# Side-chain chemistry at a nanobody interface with a molybdopterin dinucleotide-binding domain

The starting design is a 124-residue nanobody that rests all three CDR loops and part of its framework against a molybdopterin dinucleotide-binding domain-containing protein from TACK group archaea.

Target sequence: MQQKLNLILLTGRTIDQGVGKESGKGTKLYFESTTICYMDEVDMKAIGLRNNDHILVTSPEGSVVLRAVKHPRGAMPGMIYIPYGPWANSICSTDTTSIGMPSFKGTPVEVKPAPNQPILTLQELLRKEFGR

Starting design: QVQLVESGGGLVQAGGSLRLSCAASRYTFDDYFMAWFRRAPGKEREFVAAIIDEERSTFYADSVKGRFTISRDHAKNTVSLQMNSLRPEDTAVYYCAIFVQEEEGALYLLYPYWGQGTRVTVSA

This is the structural model for those sequences.
């Protein structure tokens, strides 16, 4: 059984009228919508993940704990998808074209199970990223 | 609907080379990328290579790094996979895929569309 996977992180735009944007980024709906990591079921099984298990996603930029969710169509082996937002941004490239872009970005990441590790709140994440 | 046409598969001896091509026959998306996957007999489909066009970033499975090269001809809307130093374990049906974002409730999700596949057989 593998202890971790090397995968490609994809992130794309959120919906512009966006659930969290309209209600503010601190809302529960925004949190639940942007702390998900969609994975192929084959990859989840390879490291013993069940739906909604916590994972640590690590890139050269940092790491973040997210909730692993089976992709509805299950057709992304080797890839993960995290909706655009503060959690995805914390581990994405600092490429200046990522702001407001329409295109996909690919980032190599390591993914492993993170049982009993909490997903940071927005306030905790901002403190980690910007200090204090 | 997007239609993907793969070509270039065949029989080759170990150490040989093949070049796969895939053409997307309908342009309905501005924001997409293309990739190659493969399925060996008795195994699950696995990622091989992707090219994420806006940054021209390429990604490869560890098992093919240094041997396979993905490239894109933007003018012809085709993606190619140059496969060098082929090994018997590369024997598989190779699938071209196009990935697009589609609305799913309150979010955009990433969905693949698949070609029919082209068989590659590498003999010892």
């Amino acid at each position: 059984m593998q202890q971790k996977l090397n995968l490609i992180l994809l992130t794309g735009r959120t919906i512009d009228q966006g659930v969290g944007k309209e209600s503010g980024k601190g809302t529960k709906l925004y949190f639940e919508s942007t702390t998900i990591c969609y994975m192929d079921e084959v990859d989840m099984k390879a490291i013993g993940l069940r739906n909604n298990d916590h994972i640590l996603v690590t890139s050269p930029e940092g790491s973040v704990v997210l909730r692993a969710v089976k992709h509805p169509r299950g057709a992304m082996p080797g890839m993960i998808y995290i909706p655009y937002g503060p959690w995805a941004n914390s581990i994405c490239s600092t490429d200046t074209t990522s702001i407001g872009m329409p295109s996909f970005k690919g980032t190599p990441v390591e993914v492993k199970p993170a049982p009993n590790q909490p997903i940071l709140t927005l306030q905790e994440l901002l403190r980690k990223e910007f200090g204090r | 609907q997007v239609q993907l046409v793969e070509s270039g598969g065949g029989l080759v001896q170990a150490g040989g080379s093949l070049r796969l091509s895939c053409a997307a026959s309908r342009y309905t998306f501005d924001d997409y990328f293309m990739a190659w996957f493969r399925r060996a007999p008795g195994k699950e489909r696995e990622f091989v290579a992707a090219i994420i066009d806006e940054e021209r970033s390429t990604f490869y499975a560890d098992s093919v790094k240094g041997r396979f090269t993905i490239s894109r001809d933007h003018a012809k809307n085709t993606v190619s996979l140059q496969m060098n130093s082929l090994r018997p374990e590369d024997t598989a049906v190779y699938y071209c895929a196009i990935f697009v974002q589609e609305e799913e409730g309150a979010l955009y999700l990433l969905y693949p569309y698949w070609g029919q596949g082209t068989r590659v057989t590498v003999s010892a």

Numbering is sequential along each chain rather than by an antibody scheme. Binder F33, I52 and L110 gather around target L10 and F104, while binder F47 and F59 cover target I8. Binder D31 and E102 form salt bridges with target R13 and R73, respectively.

All structures and outcomes here are computed predictions; nothing has been measured. Each trial mutates the parent sequence, the best design so far, and mutations are discarded unless stated otherwise.

## 1. D31Q and P112V

Binder D31 pairs with target R13, and binder P112 rests on target A75. The prediction flags D31Q with P112V as probably binding more loosely than the parent sequence. No reliable pose emerges; either the lost charge or the loss of proline's rigidity could be responsible.

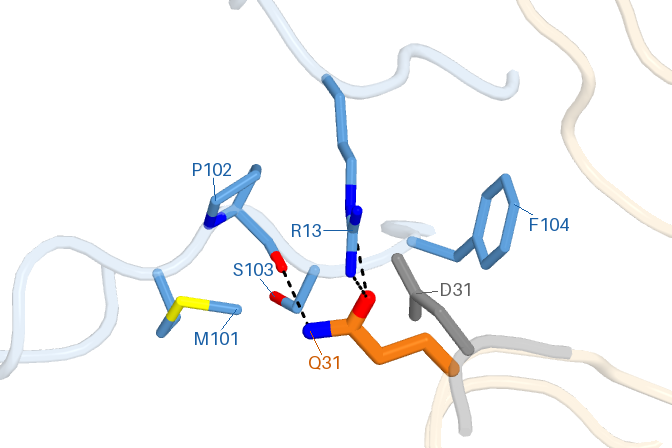
D31Q near target R13 and F104, with the old side chain gray, the new one orange and target residues blue. Dashes in these pictures mark polar contacts in a single prediction; the text goes by what most predictions agree on, which may be fewer bonds.

## 2. I52Y and L107Q

Binder I52 lies against target L10 and F104, while binder L107 grazes target I15, S33 and Y38. One would expect this variant to bind more weakly than the parent sequence. Its placement is uncertain, but the larger tyrosine may crowd the hydrophobic patch.

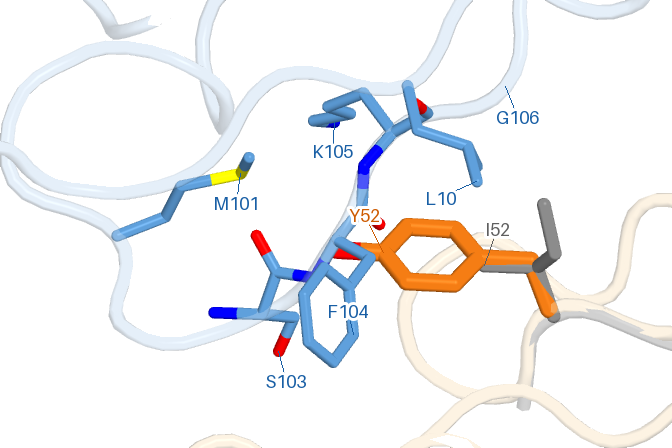
I52Y laid onto the earlier design's pose, near target L10, F104 and K105.

## 3. A106L and L110F

Binder A106 touches target V19, and binder L110 sits among target L10, Y81 and F104. With both enlarged, predicted affinity falls. The variant cannot be placed confidently, so crowding by either side chain is only a possible explanation.

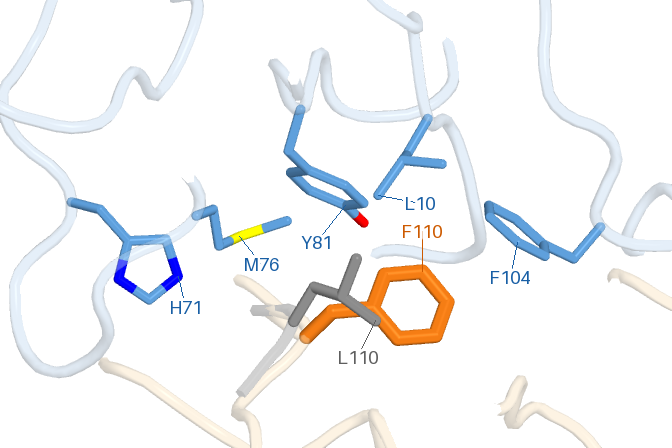
L110F near target L10, H71, Y81 and F104.

## 4. I52S and S57K

In the binder's CDR2, I52 contacts target L10 and F104, whereas S57 has no consistent partner. The pair of mutations is flagged in the prediction as probably tightening binding, and both are carried forward.

Binder S52 now touches target K105, and binder K57 hydrogen-bonds to the backbone of target G106. Binder D53 gains hydrogen bonds to target S103 and F104, although the salt bridge to target R13 disappears. The added polar contacts may outweigh the losses.

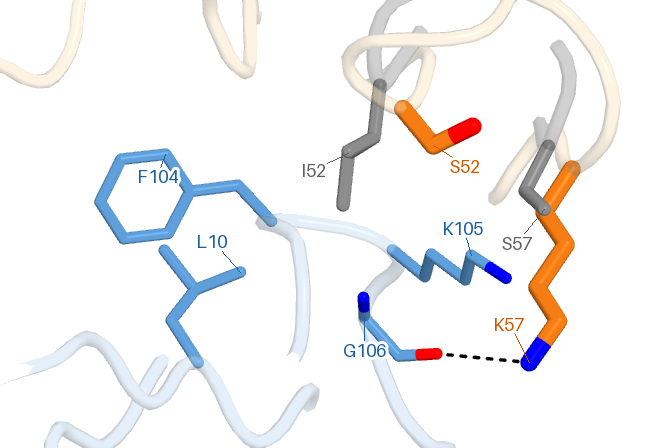
I52S and S57K near target L10, F104, K105 and G106.

## 5. L110W and Y111E

Binder L110 adjoins target L10, Y81 and F104, and binder Y111 lies along target H71 and R73. The variant would be expected to bind far more weakly than the parent sequence. It has no dependable pose; tryptophan may be too bulky, but the glutamate's effect cannot be separated.

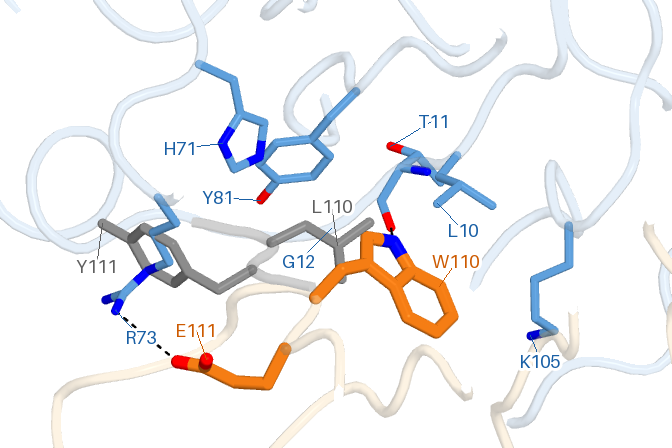
L110W and Y111E near target L10, H71, R73 and Y81.

## 6. F33I

Binder F33, in CDR1, spans target L10, M79 and F104. Through this mutation alone, modelled affinity falls sharply. No convincing pose remains, which suggests that a smaller, branched side chain cannot replace the broad ring across this patch.

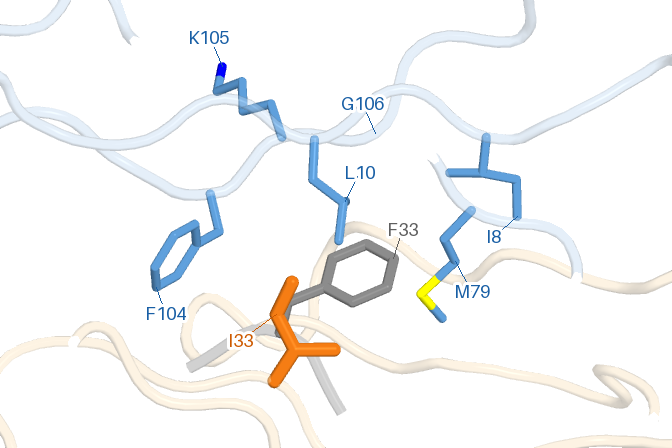
F33I near target L10, M79 and F104.

## 7. E54S and Y111T

Binder E54 brushes target S103 and K105, while binder Y111 leans on target H71 and R73. Modelling marks the variant as probably tighter-binding, and it becomes the parent sequence.

Binder S54 makes no lasting contact, but binder T111 hydrogen-bonds to target R73, as does the backbone of binder E103. Binder L109 also meets this arginine, while binder D53 loses its hydrogen bonds to the target. Better engagement of the arginine may explain the gain, though neither mutation is isolated.

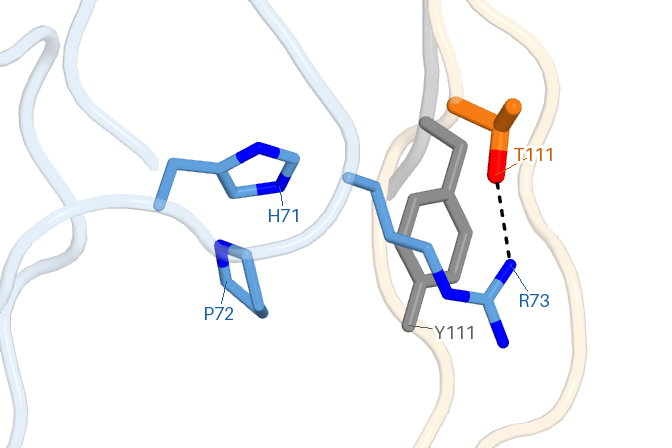
Y111T near target H71, P72 and R73.

## 8. S52I

Binder S52, which touches target K105, reverts to isoleucine. One would expect tighter binding than with the parent sequence, so the reversion is kept.

Binder I52 again covers target L10 and F104, and binder Q101 regains a hydrogen bond to target Y81. Burial of nonpolar surface probably helps, implying that trial 4 benefited from K57 despite the serine.

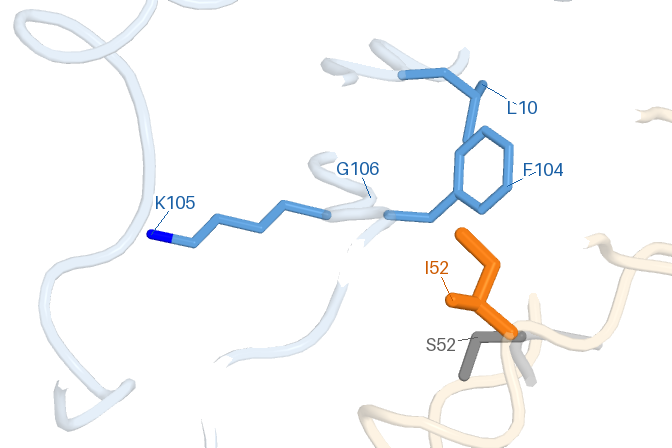
S52I near target L10, F104 and K105.

## 9. A106V and T111Y

Binder A106 shares a backbone hydrogen bond with target I15, and binder T111 hydrogen-bonds to target R73. With these two mutations, computed affinity drops.

Binder V106 touches target L29 instead. Binder Y111 still hydrogen-bonds to target R73, but the binder's E103 backbone and L109 lose that arginine, suggesting that the larger residues unsettle CDR3.

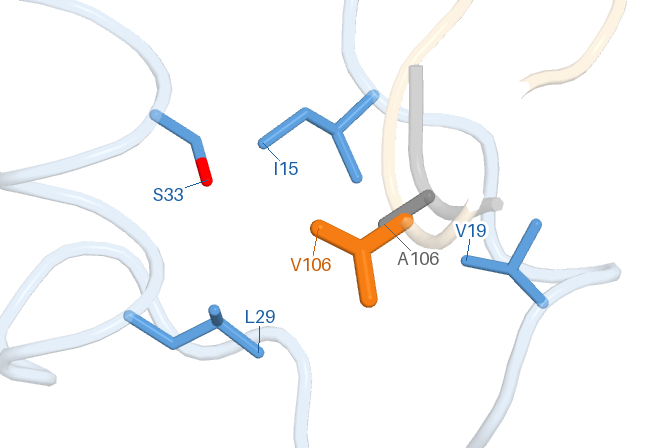
A106V near target I15, V19 and L29.

## 10. Y108F and T111R

Binder Y108 rests against target T14 and I15, while binder T111 engages target R73. The prediction flags this combination as probably looser than the parent sequence.

Binder F108 shifts to target R13 while keeping its backbone hydrogen bond to target Y81. Binder R111 brings a positive charge close to target R73, so repulsion plausibly contributes.

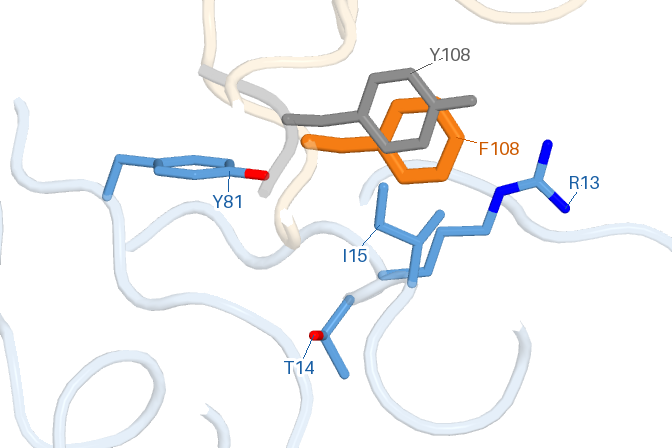
Y108F near target R13, T14, I15 and Y81.

## 11. F33V and K57F

Binder F33 covers target L10, M79 and F104, and binder K57 hydrogen-bonds to target G106. Much weaker binding is expected of this variant than of the parent sequence.

Binder V33 no longer reaches target M79, and binder F57, whose ring cannot donate the hydrogen bond, only skims target G106. Both losses may matter.

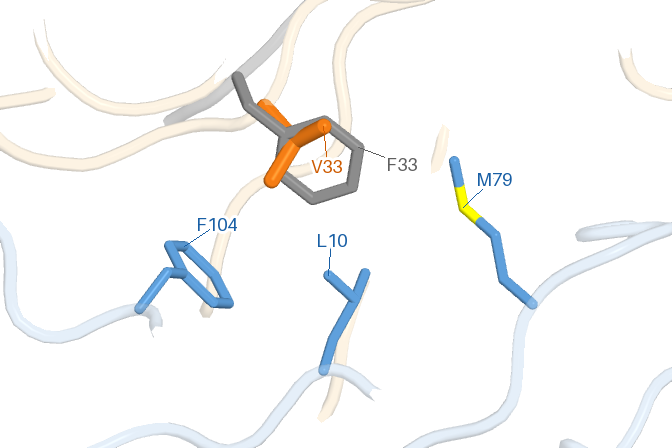
F33V near target L10, M79 and F104.

## 12. F59W

Binder F59 lies across target I8, G106 and T107. With this ring enlarged, predicted affinity falls steeply.

Binder W59 keeps the first two contacts but loses the third, and binder I52 parts from target F104. The indole may displace neighbouring parts of the interface.

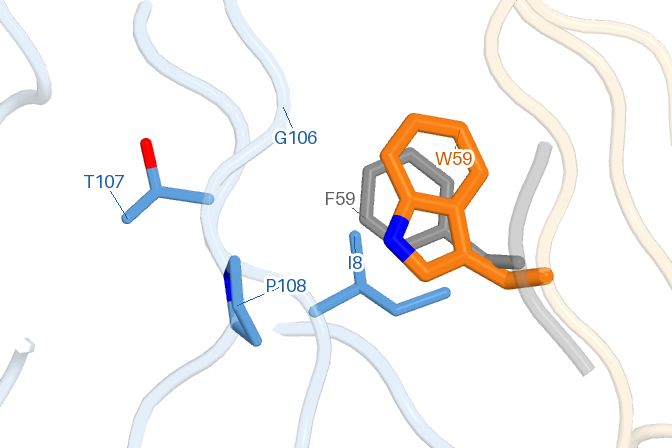
F59W near target I8, G106 and T107.

## 13. P112W

Binder P112 sits against target G74. Modelling flags P112W as probably far looser than the parent sequence. No trustworthy pose results; tryptophan may lack room so near the target backbone, or the loop may need proline's constraint.

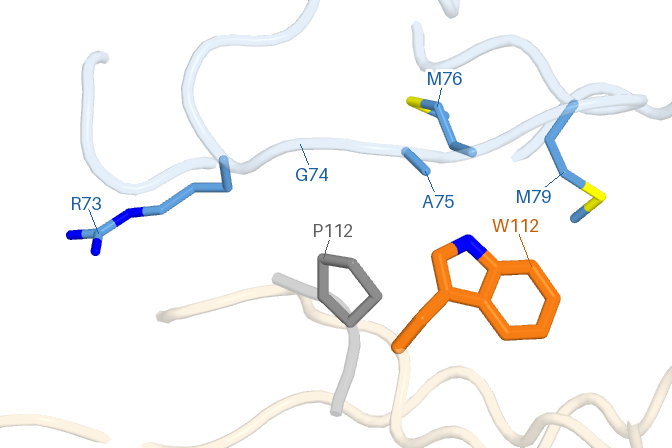
P112W near target R73, G74, A75 and M76.

## 14. L107P

Binder L107 contacts target S33. One would expect the proline variant to bind less tightly than the parent sequence.

Binder P107 merely grazes target I15, binder Y108 leaves target T14, and binder E103 loses its backbone bond to target R73. Proline's restricted backbone may distort CDR3.

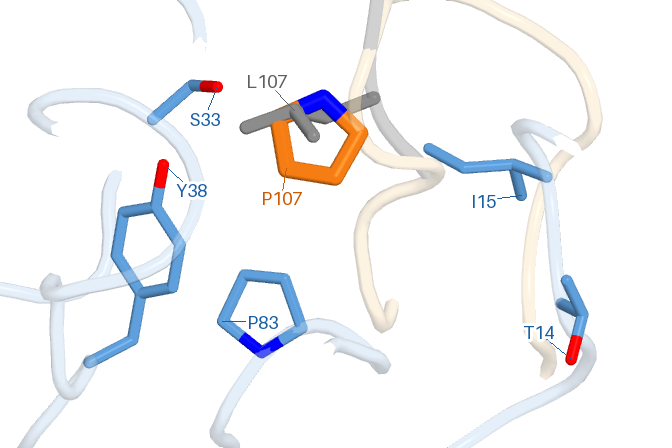
L107P near target T14, I15 and S33.

## 15. S54E and P112I

Binder S54 lightly touches target F104, and binder P112 meets target G74. Replacing both lowers modelled affinity.

Binder E54 hydrogen-bonds to the backbone of target S103, while binder I112 touches target M76 and forms a backbone bond with target R73. Contacts lost elsewhere, including binder F37 with target M79, may offset these gains, but do not clearly explain the result.

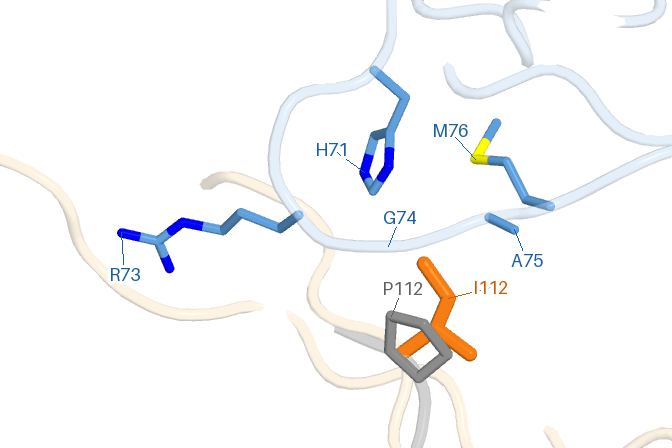
P112I near target R73, G74 and M76.

## 16. L107Q

Binder L107, beside target S33, becomes glutamine. The prediction marks this variant as probably indistinguishable from the parent sequence, which is retained.

Binder Q107 only brushes target I15, S33 and P83. Leucine's packing therefore seems dispensable, pointing to backbone strain in trial 14 and, allowing for the different parent, to I52Y in trial 2.

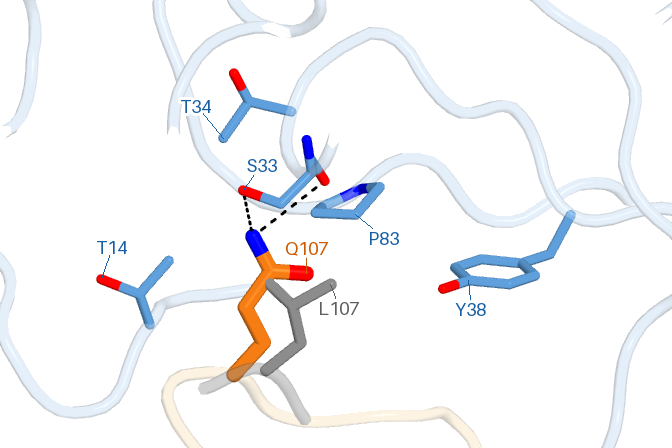
L107Q near target S33, Y38 and P83.

## 17. E55K and F99R

Binder E55 lies against target K105 and hydrogen-bonds to target G106, while binder F99 covers target M76 and M79. The variant is expected to bind far more weakly than the parent sequence. Its pose is unresolved, but placing lysine beside lysine or burying arginine between methionines could each be costly.

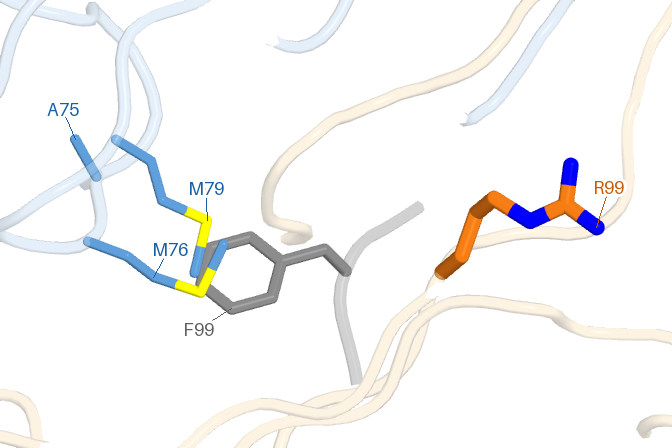
F99R near target A75, M76 and M79.

## What the target favors

The best design overall comes from trial 8 and differs from the start by E54S, S57K and Y111T. It is predicted to bind far better than the starting design, with moderate confidence in the modelled interface.

Final design: QVQLVESGGGLVQAGGSLRLSCAASRYTFDDYFMAWFRRAPGKEREFVAAIIDSERKTFYADSVKGRFTISRDHAKNTVSLQMNSLRPEDTAVYYCAIFVQEEEGALYLLTPYWGQGTRVTVSA

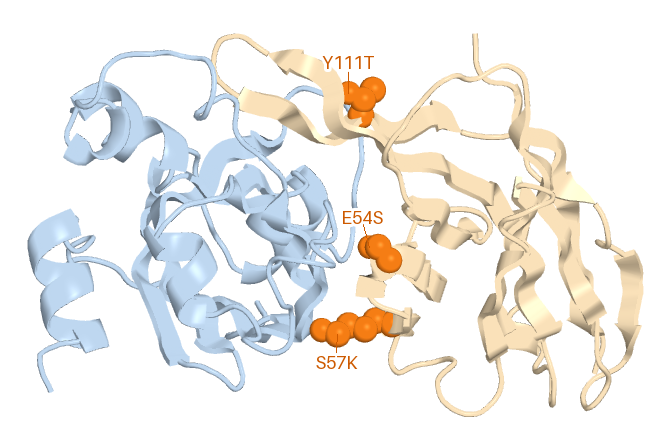
The final complex, with the target pale blue, the binder pale orange and side chains that differ from the start as orange spheres.

The predictions favor a closely fitted hydrophobic core: aromatic F33 and aliphatic I52 and L110 on the binder against target L10 and F104, binder F59 over target I8, and binder F99 on target M76 and M79. Single mutations support the choices at binder positions 33, 52 and 59; the evidence for 99 and 110 comes from pairs.

Around this core, they favor a hydrogen-bond donor at binder position 57 that reaches the backbone of target G106. Target R73 appears best served by a small polar residue at binder position 111, alongside salt bridges from binder E102 and E104.

Binder position 107 tolerates glutamine but disfavors proline, whereas position 112 fares best with proline. The predictions also discourage shrinking binder F33, enlarging binder F59 and, less certainly, adding bulk at binder positions 52, 106 and 110 or positive charge beside target R73, K105 or the methionines.